# Changing a nanobody against thioredoxin-dependent peroxiredoxin

Target, thioredoxin-dependent peroxiredoxin from leotiomyceta: MLPKRSPRSEAGVVLFTYPKASTPGCTTQVCLFRDSYEPLTATGLAIHGLSADSTKANTTFKEKKELPYPLLCDPQRTLIGAIGLKKAPSGTQRGVFVVNKEGKILAAEPGGPAATVEVVKKLVEELSKGEAEGAKE

Starting nanobody binder, numbered sequentially: EVQLQESGGGLVQAGGSLRLSCAASGRTFSTLLMGWFRQAPGKEREFVAEIFPGVDLAYYADSVKGRFTISRDNAKNTVYLQMNSLKPEDTAVYYCAATELYSDYYLYWGQGTQVTVSS

Predicted complex (target, then binder):
């Protein structure tokens, strides 16, 4: 039997994508994730922003908006493309990709700033209900 | 289809270092999730490390965190495992593995390379 993808630490992984650091829509999105950070990570999900910006641009963006999570720099859009959020002819589609600690993909979809946060909020609710149901046994 | 070949295993004293290499051939290496696993005699194969394509994101088993470092060189189609502060408990056959991000399983595996850490 082939082993499953590695169990990451206790955290599943959230990758939300944005087209360009420090622009209005991207600022809205990162601040929404920041402002909901504690409830979004309550079930062990680790939040990461993902864009093709330079290390300097993403560092500035993270510091100025006081983000409690990392911003990953993918200038060649390698990871962005691998999760299906590359935008033709060149660019990054705003979206969200979520994989749990067992490696199962829970979400992979484009969306606006608020929609990407709402996808994660819904997944957290579903994960919490599953744990509560298991605990009643 | 991707073919993987490990190298760099051998015998080393406890506290020593080794660097394992995994050369990939076939389809596009640069977009694959790459990982290392190990299997000691009588034990199940266990996760050691993995590295995402395109970004500085890697994960490690708790037992090796701080001692091992996974890295990749897309120009050489090669992934590395730098193993420092080796312990006898690290003795195992080490396997390189690869998969696409949308797969739930590592699909491609190397033949394995033996690492033996003597006390």
């Amino acid at each position: 039997m082939l082993p499953k993808r590695s169990p990451r630490s206790e955290a599943g992984v959230v990758l939300f994508t944005y087209p360009k650091a420090s622009t209005p829509g991207c600022t809205t999105q990162v601040c929404l994730f920041r402002d909901s950070y504690e409830p979004l990570t309550a079930t062990g999900l680790a939040i990461h922003g993902l864009s093709a910006d330079s290390t300097k641009a993403n560092t500035t963006f993270k510091e100025k908006k006081e983000l409690p999570y990392p911003l990953l720099c993918d200038p060649q859009r390698t990871l962005i493309g691998a999760i299906g959020l590359k935008k033709a002819p060149s660019g990054t589609q705003r979206g969200v990709f979520v994989v749990n600690k067992e490696g199962k993909i829970l979400a992979a979809e484009p969306g606006g700033p608020a929609a990407t946060v709402e996808v994660v909020k819904k997944l957290v609710e579903e994960l919490s209900k599953g744990e509560a149901e298991g605990a009643k046994e | 289809e991707v073919q993987l070949q490990e190298s760099g295993g051998g015998l080393v004293q406890a506290g020593g270092s080794l660097r394992l290499s995994c050369a990939a051939s076939g389809r596009t290496f640069s977009t694959l999730l790459m990982g290392w696993f190990r299997q000691a005699p009588g034990k199940e194969r266990e996760f050691v490390a993995e590295i995402f394509p395109g970004v500085d994101l890697a994960y490690y088993a708790d037992s090796v965190k701080g001692r091992f470092t996974i890295s990749r060189d897309n120009a050489k189609n090669t992934v590395y495992l730098q193993m420092n502060s080796l312990k006898p408990e690290d003795t195992a056959v080490y396997y390189c593995a690869a998969t696409e991000l949308y797969s739930d399983y590592y699909l491609y595996w190397g033949q394995g390379t033996q690492v033996t850490v003597s006390s």

All structures and outcomes here are computed, not measured in an assay.

## 1. Tyr59Trp

Which way does Tyr59Trp, in the binder's framework, shift affinity?

Result: Neither way; predicted affinity is about the same. Both rings rest against target Arg8 and Val13. Binder Leu101 and Tyr106 gain contacts without clear benefit, so the starting design remains the reference.

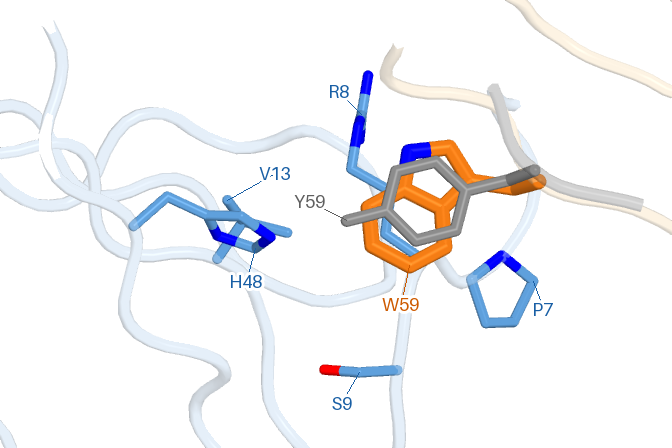
Tyr59Trp, old side chain gray and new orange, with target Arg8, Val13 and His48 in blue. These views use one predicted model apiece and draw its polar contacts as dashes; a bond that most other predictions lack is treated as absent in the text.

## 2. Gly54Thr

What is your call on Gly54Thr in CDR2: keep, cut or indifferent?

Result: Cut; predicted binding is far worse. Glycine skims target Cys73, Asp74, Thr78 and Leu79, while the threonine design cannot be placed reliably. There may be no room for a side chain.

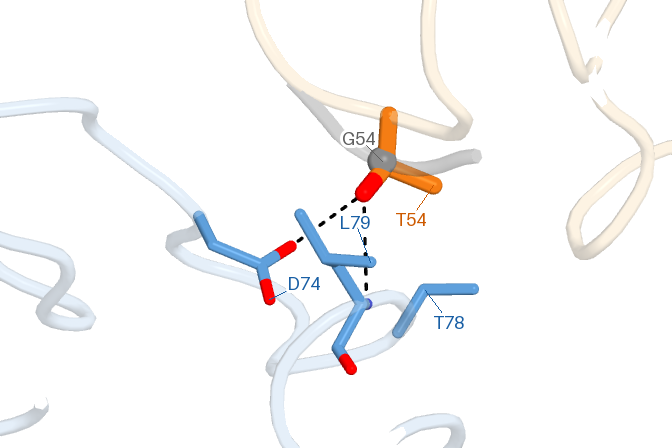
Gly54Thr with target Asp74, Thr78 and Leu79.

## 3. Tyr102Ser

Is Tyr102Ser in CDR3 worth pursuing?

Result: Yes, it is predicted to bind better and becomes the reference. Tyrosine hydrogen-bonds to the target's Ile83 backbone and lies against Ile83, Phe97, Ile105 and Ala108. Serine only grazes target Ala82 and Ile105, but binder Asp104 gains a hydrogen bond to the Ile105 backbone. Shedding the ring may let the loop settle better.

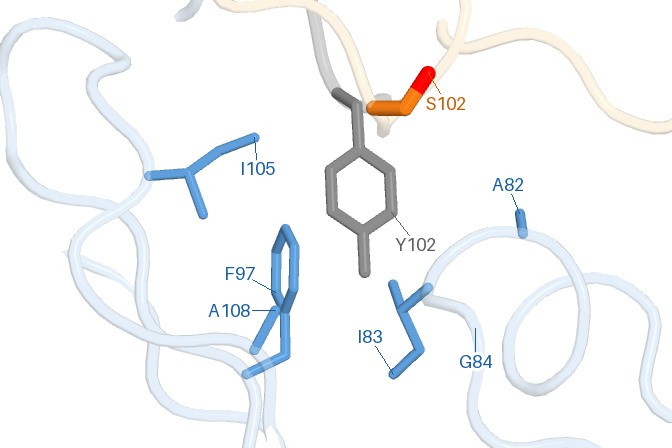
Tyr102Ser with target Ala82, Ile83, Phe97, Ile105 and Ala108.

## 4. Phe52Ile

Does Phe52Ile in CDR2 help or harm binding?

Result: It harms predicted binding greatly. Phenylalanine leans on Leu79 in a target helix; with isoleucine, no dependable binding position emerges. Hydrophobicity alone seems insufficient here.

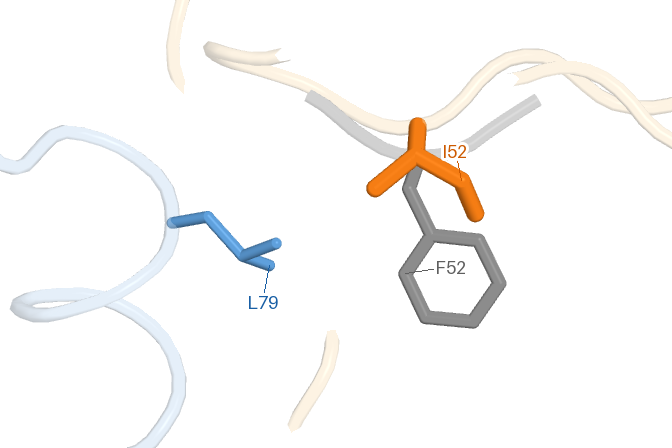
Phe52Ile with target Leu79.

## 5. Thr99Asn

In which direction does Thr99Asn in CDR3 move affinity?

Result: Upward; predicted affinity rises, making this design the reference. Threonine hardly reaches target Arg5, whereas asparagine hydrogen-bonds to the target's Gly103 backbone, possibly anchoring CDR3. The binder shifts: its Phe47 meets target Lys101 and its Phe52 adds target Val13 and Val99, while its Leu33 and Phe47 release target Arg5, Ser6 and Pro7.

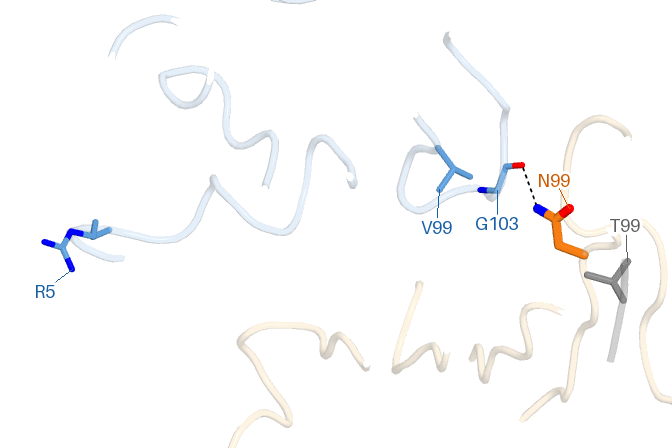
Thr99Asn with target Arg5, Val99 and Gly103.

## 6. Leu101Ile

Keep, cut or indifferent: where does Leu101Ile in CDR3 fall?

Result: Cut; modelled binding worsens. Leucine touches target Ala82, Ile83 and Phe97; isoleucine loses Phe97, perhaps because it branches nearer the backbone. The binder also shifts, trading contacts with target Lys101, Val99 and His48 for others with Lys4, Pro7 and Leu72.

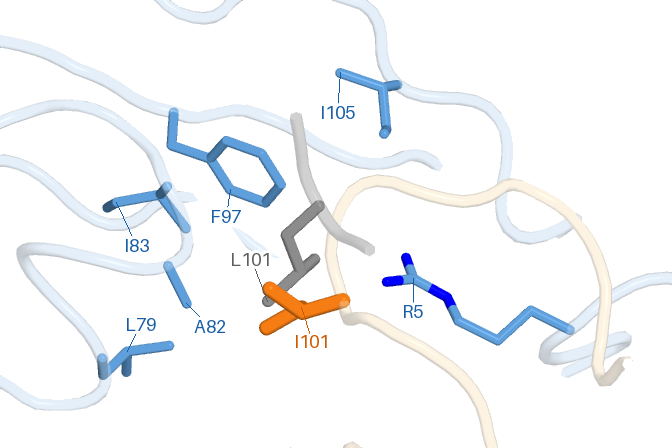
Leu101Ile with target Ala82, Ile83 and Phe97.

## 7. Gly54Glu

Is the CDR2 change Gly54Glu worth taking further?

Result: No, it is predicted to bind far worse. Where glycine makes only light contact, glutamate presses against target Thr78 and brings its negative charge near target Asp74. Repulsion probably compounds a shortage of space.

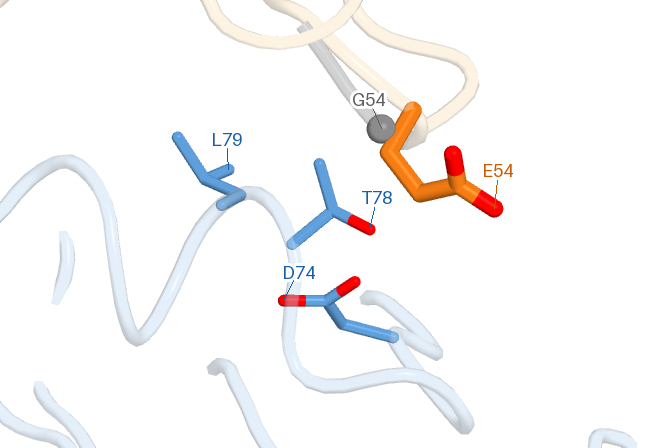
Gly54Glu with target Asp74, Thr78 and Leu79.

## 8. Asn99Tyr

Plainly put, does Asn99Tyr in CDR3 help or harm?

Result: It harms computed binding. Tyrosine lies against target Arg8 and gives up the hydrogen bond to Gly103. The binder shifts, losing contacts with target Lys101, Val99 and His48. The small amide appears to support the reference's arrangement.

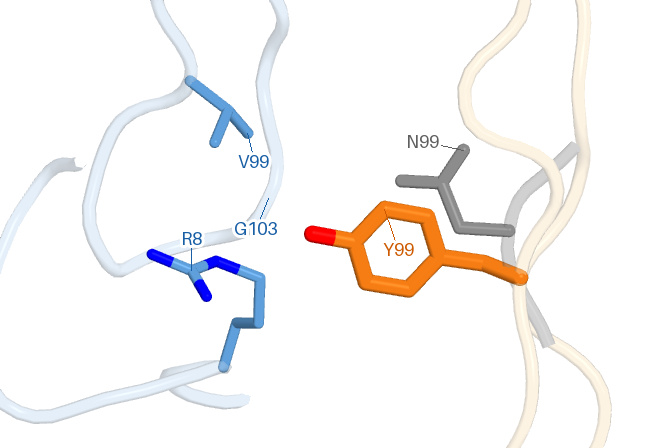
Asn99Tyr with target Arg8, Val99 and Gly103.

## 9. Phe52Met

Where does Phe52Met in CDR2 send affinity?

Result: Downward; predicted affinity drops sharply. Phenylalanine nestles among target Val13, Leu79 and Val99, while the methionine design has no trustworthy placement. As with isoleucine, the loss suggests this hydrophobic patch prefers a broad, rigid ring.

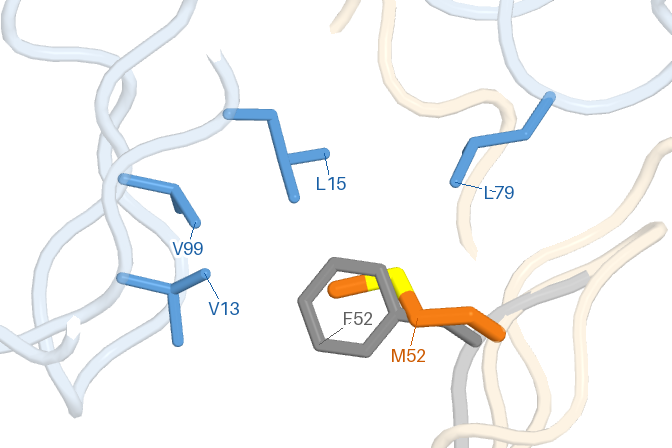
Phe52Met with target Val13, Leu15, Leu79 and Val99.

## 10. Tyr106Arg

How would you call Tyr106Arg in CDR3: keep, cut or indifferent?

Result: Indifferent; predicted binding is essentially flat, and the reference stands. Tyrosine rests on target Glu102 and Gly103, while arginine finds no lasting partner. Binder Tyr105 also loses its backbone hydrogen bond to Gly103, so these contacts seem dispensable.

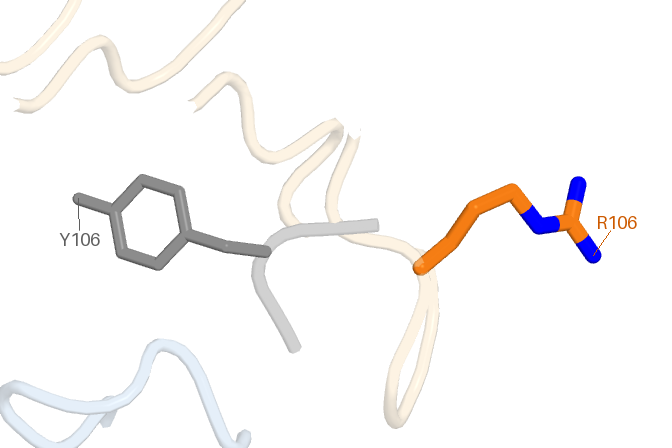
Tyr106Arg, with the old binder laid onto the new pose and no target residue near enough to draw.

## 11. Pro53Leu

Does Pro53Leu in CDR2 merit pursuit?

Result: No, expected binding is far worse. Proline sits against target Leu79, and the leucine design's position is uncertain. Proline's ring restricts the backbone and may hold the loop in a shape that fits.

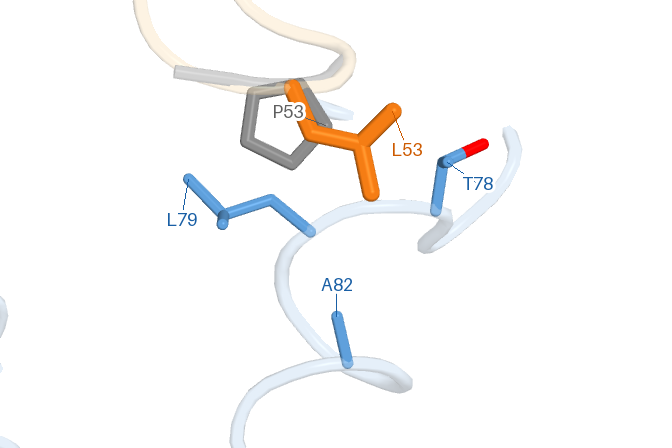
Pro53Leu with target Thr78, Leu79 and Ala82.

## 12. Leu101Asn

Is Leu101Asn in CDR3 a help or a harm?

Result: A large harm to predicted binding. Leucine covers target Ala82, Ile83 and Phe97; asparagine yields no reliable complex. Though similar in size, a polar amide probably suits this nonpolar patch poorly.

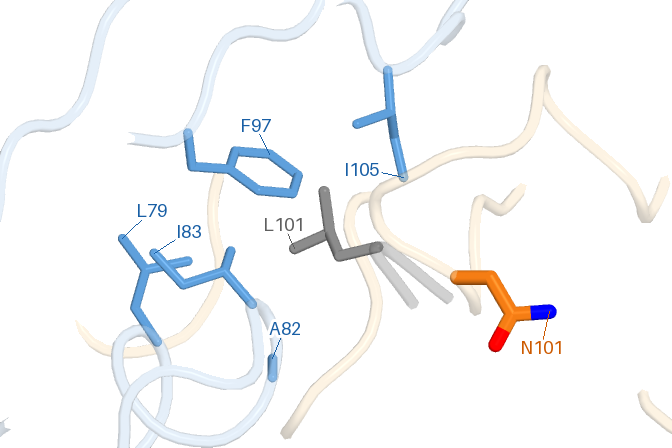
Leu101Asn laid onto the earlier design's pose, with target Ala82, Ile83 and Phe97.

## 13. Tyr59Thr

Which way does the framework change Tyr59Thr move affinity?

Result: Upward; predicted affinity rises, and this design becomes the reference. Tyrosine contacts target Val13, Ala46 and His48, hydrogen-bonding to the last, while threonine merely brushes Val13. Binder Leu57 now reaches target Leu72, and binder Asp104 forms a backbone hydrogen bond with target Lys104, although binder Tyr105 loses its contact there. A smaller side chain may let other residues seat better.

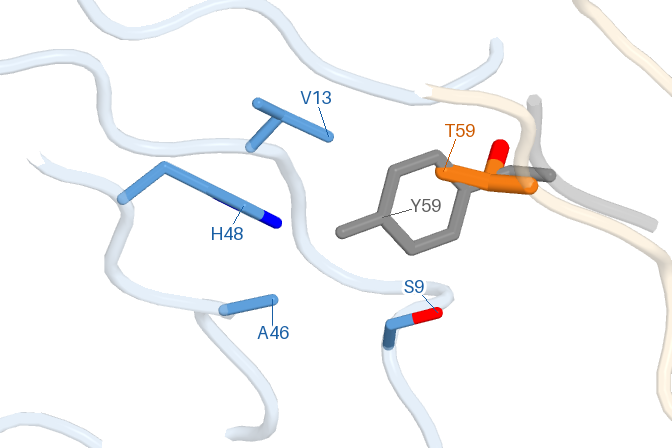
Tyr59Thr with target Val13, Ala46 and His48.

## 14. Val55Tyr

What is the verdict on Val55Tyr in CDR2: keep, cut or indifferent?

Result: Cut; modelled binding worsens greatly. Valine tucks against target Leu72, Asp74 and Leu79, whereas the tyrosine design finds no convincing fit. The ring is probably too bulky.

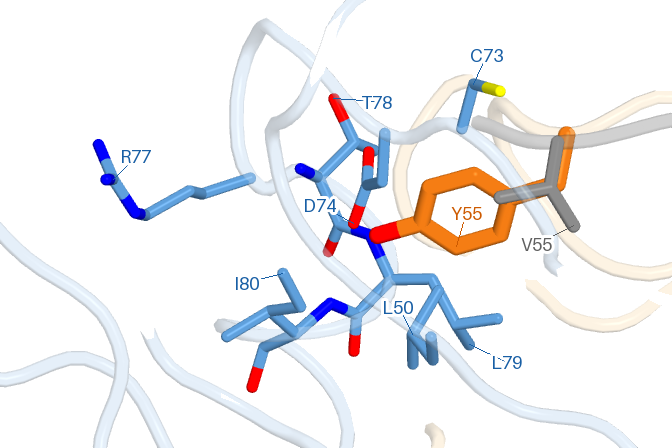
Val55Tyr laid onto the earlier design's pose, with target Cys73, Asp74 and Leu79.

## 15. Leu57Asp

Is Leu57Asp in CDR2 worth following up?

Result: No, it is predicted to bind far worse. Leucine lies on target strand residues His48 and Leu72; with aspartate, the binder's placement is unresolved. Burying a charge in place of that nonpolar contact is likely costly.

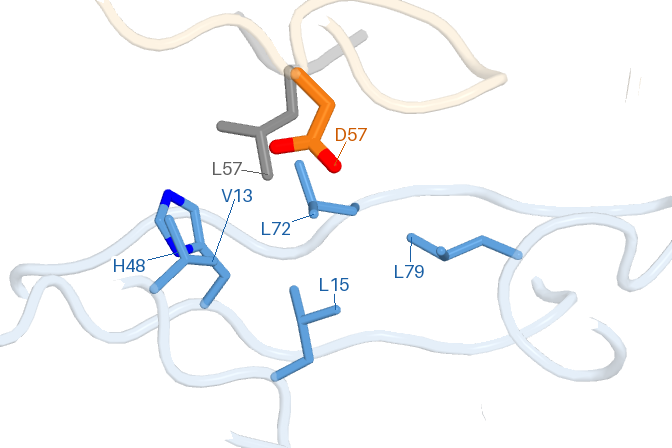
Leu57Asp laid onto the earlier design's pose, with target Val13, His48 and Leu72.

## 16. Leu101Phe

Does Leu101Phe in CDR3 help binding or harm it?

Result: Neither, really; predicted binding is about level, so the reference stays. Phenylalanine keeps leucine's contacts with target Ala82, Ile83 and Phe97 and adds Leu79, while binder Tyr105 regains target Lys104. The contacts do not explain why this brings no gain.

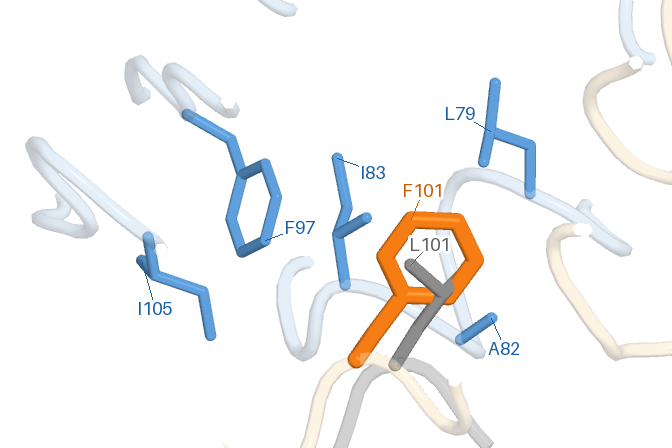
Leu101Phe with target Leu79, Ala82, Ile83 and Phe97.

## What this target wants

The best design carries Tyr102Ser, Thr99Asn and Tyr59Thr and is predicted to bind far better than the start.

Its sequence: EVQLQESGGGLVQAGGSLRLSCAASGRTFSTLLMGWFRQAPGKEREFVAEIFPGVDLATYADSVKGRFTISRDNAKNTVYLQMNSLKPEDTAVYYCAANELSSDYYLYWGQGTQVTVSS

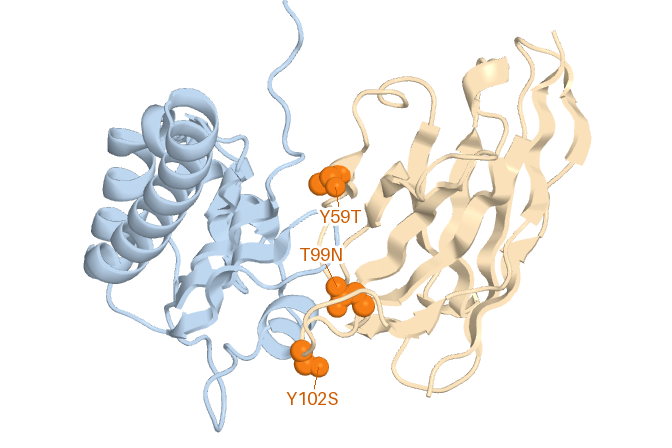
The final complex, target pale blue and binder pale orange, with the changed side chains as orange spheres.

The predictions favor a closely fitted, nonpolar CDR2 around target Leu79 and Leu72: an aromatic ring at binder position 52, proline at 53, glycine at 54, compact valine at 55 and leucine at 57. In CDR3, they favor leucine or phenylalanine at 101, reaching target Ala82, Ile83 and Phe97. Binder Asn99 and the backbones of Asp104 and Tyr105 supply hydrogen bonds to the target loop at Gly103 and Lys104.

At binder positions 59 and 102, small polar side chains are favored over tyrosine despite making less contact themselves. The predictions argue against added bulk at 54, 55 or 99, negative charge at 54 or 57, isoleucine or asparagine at 101, and exchanging the rings at 52 or 53 for open hydrophobic chains.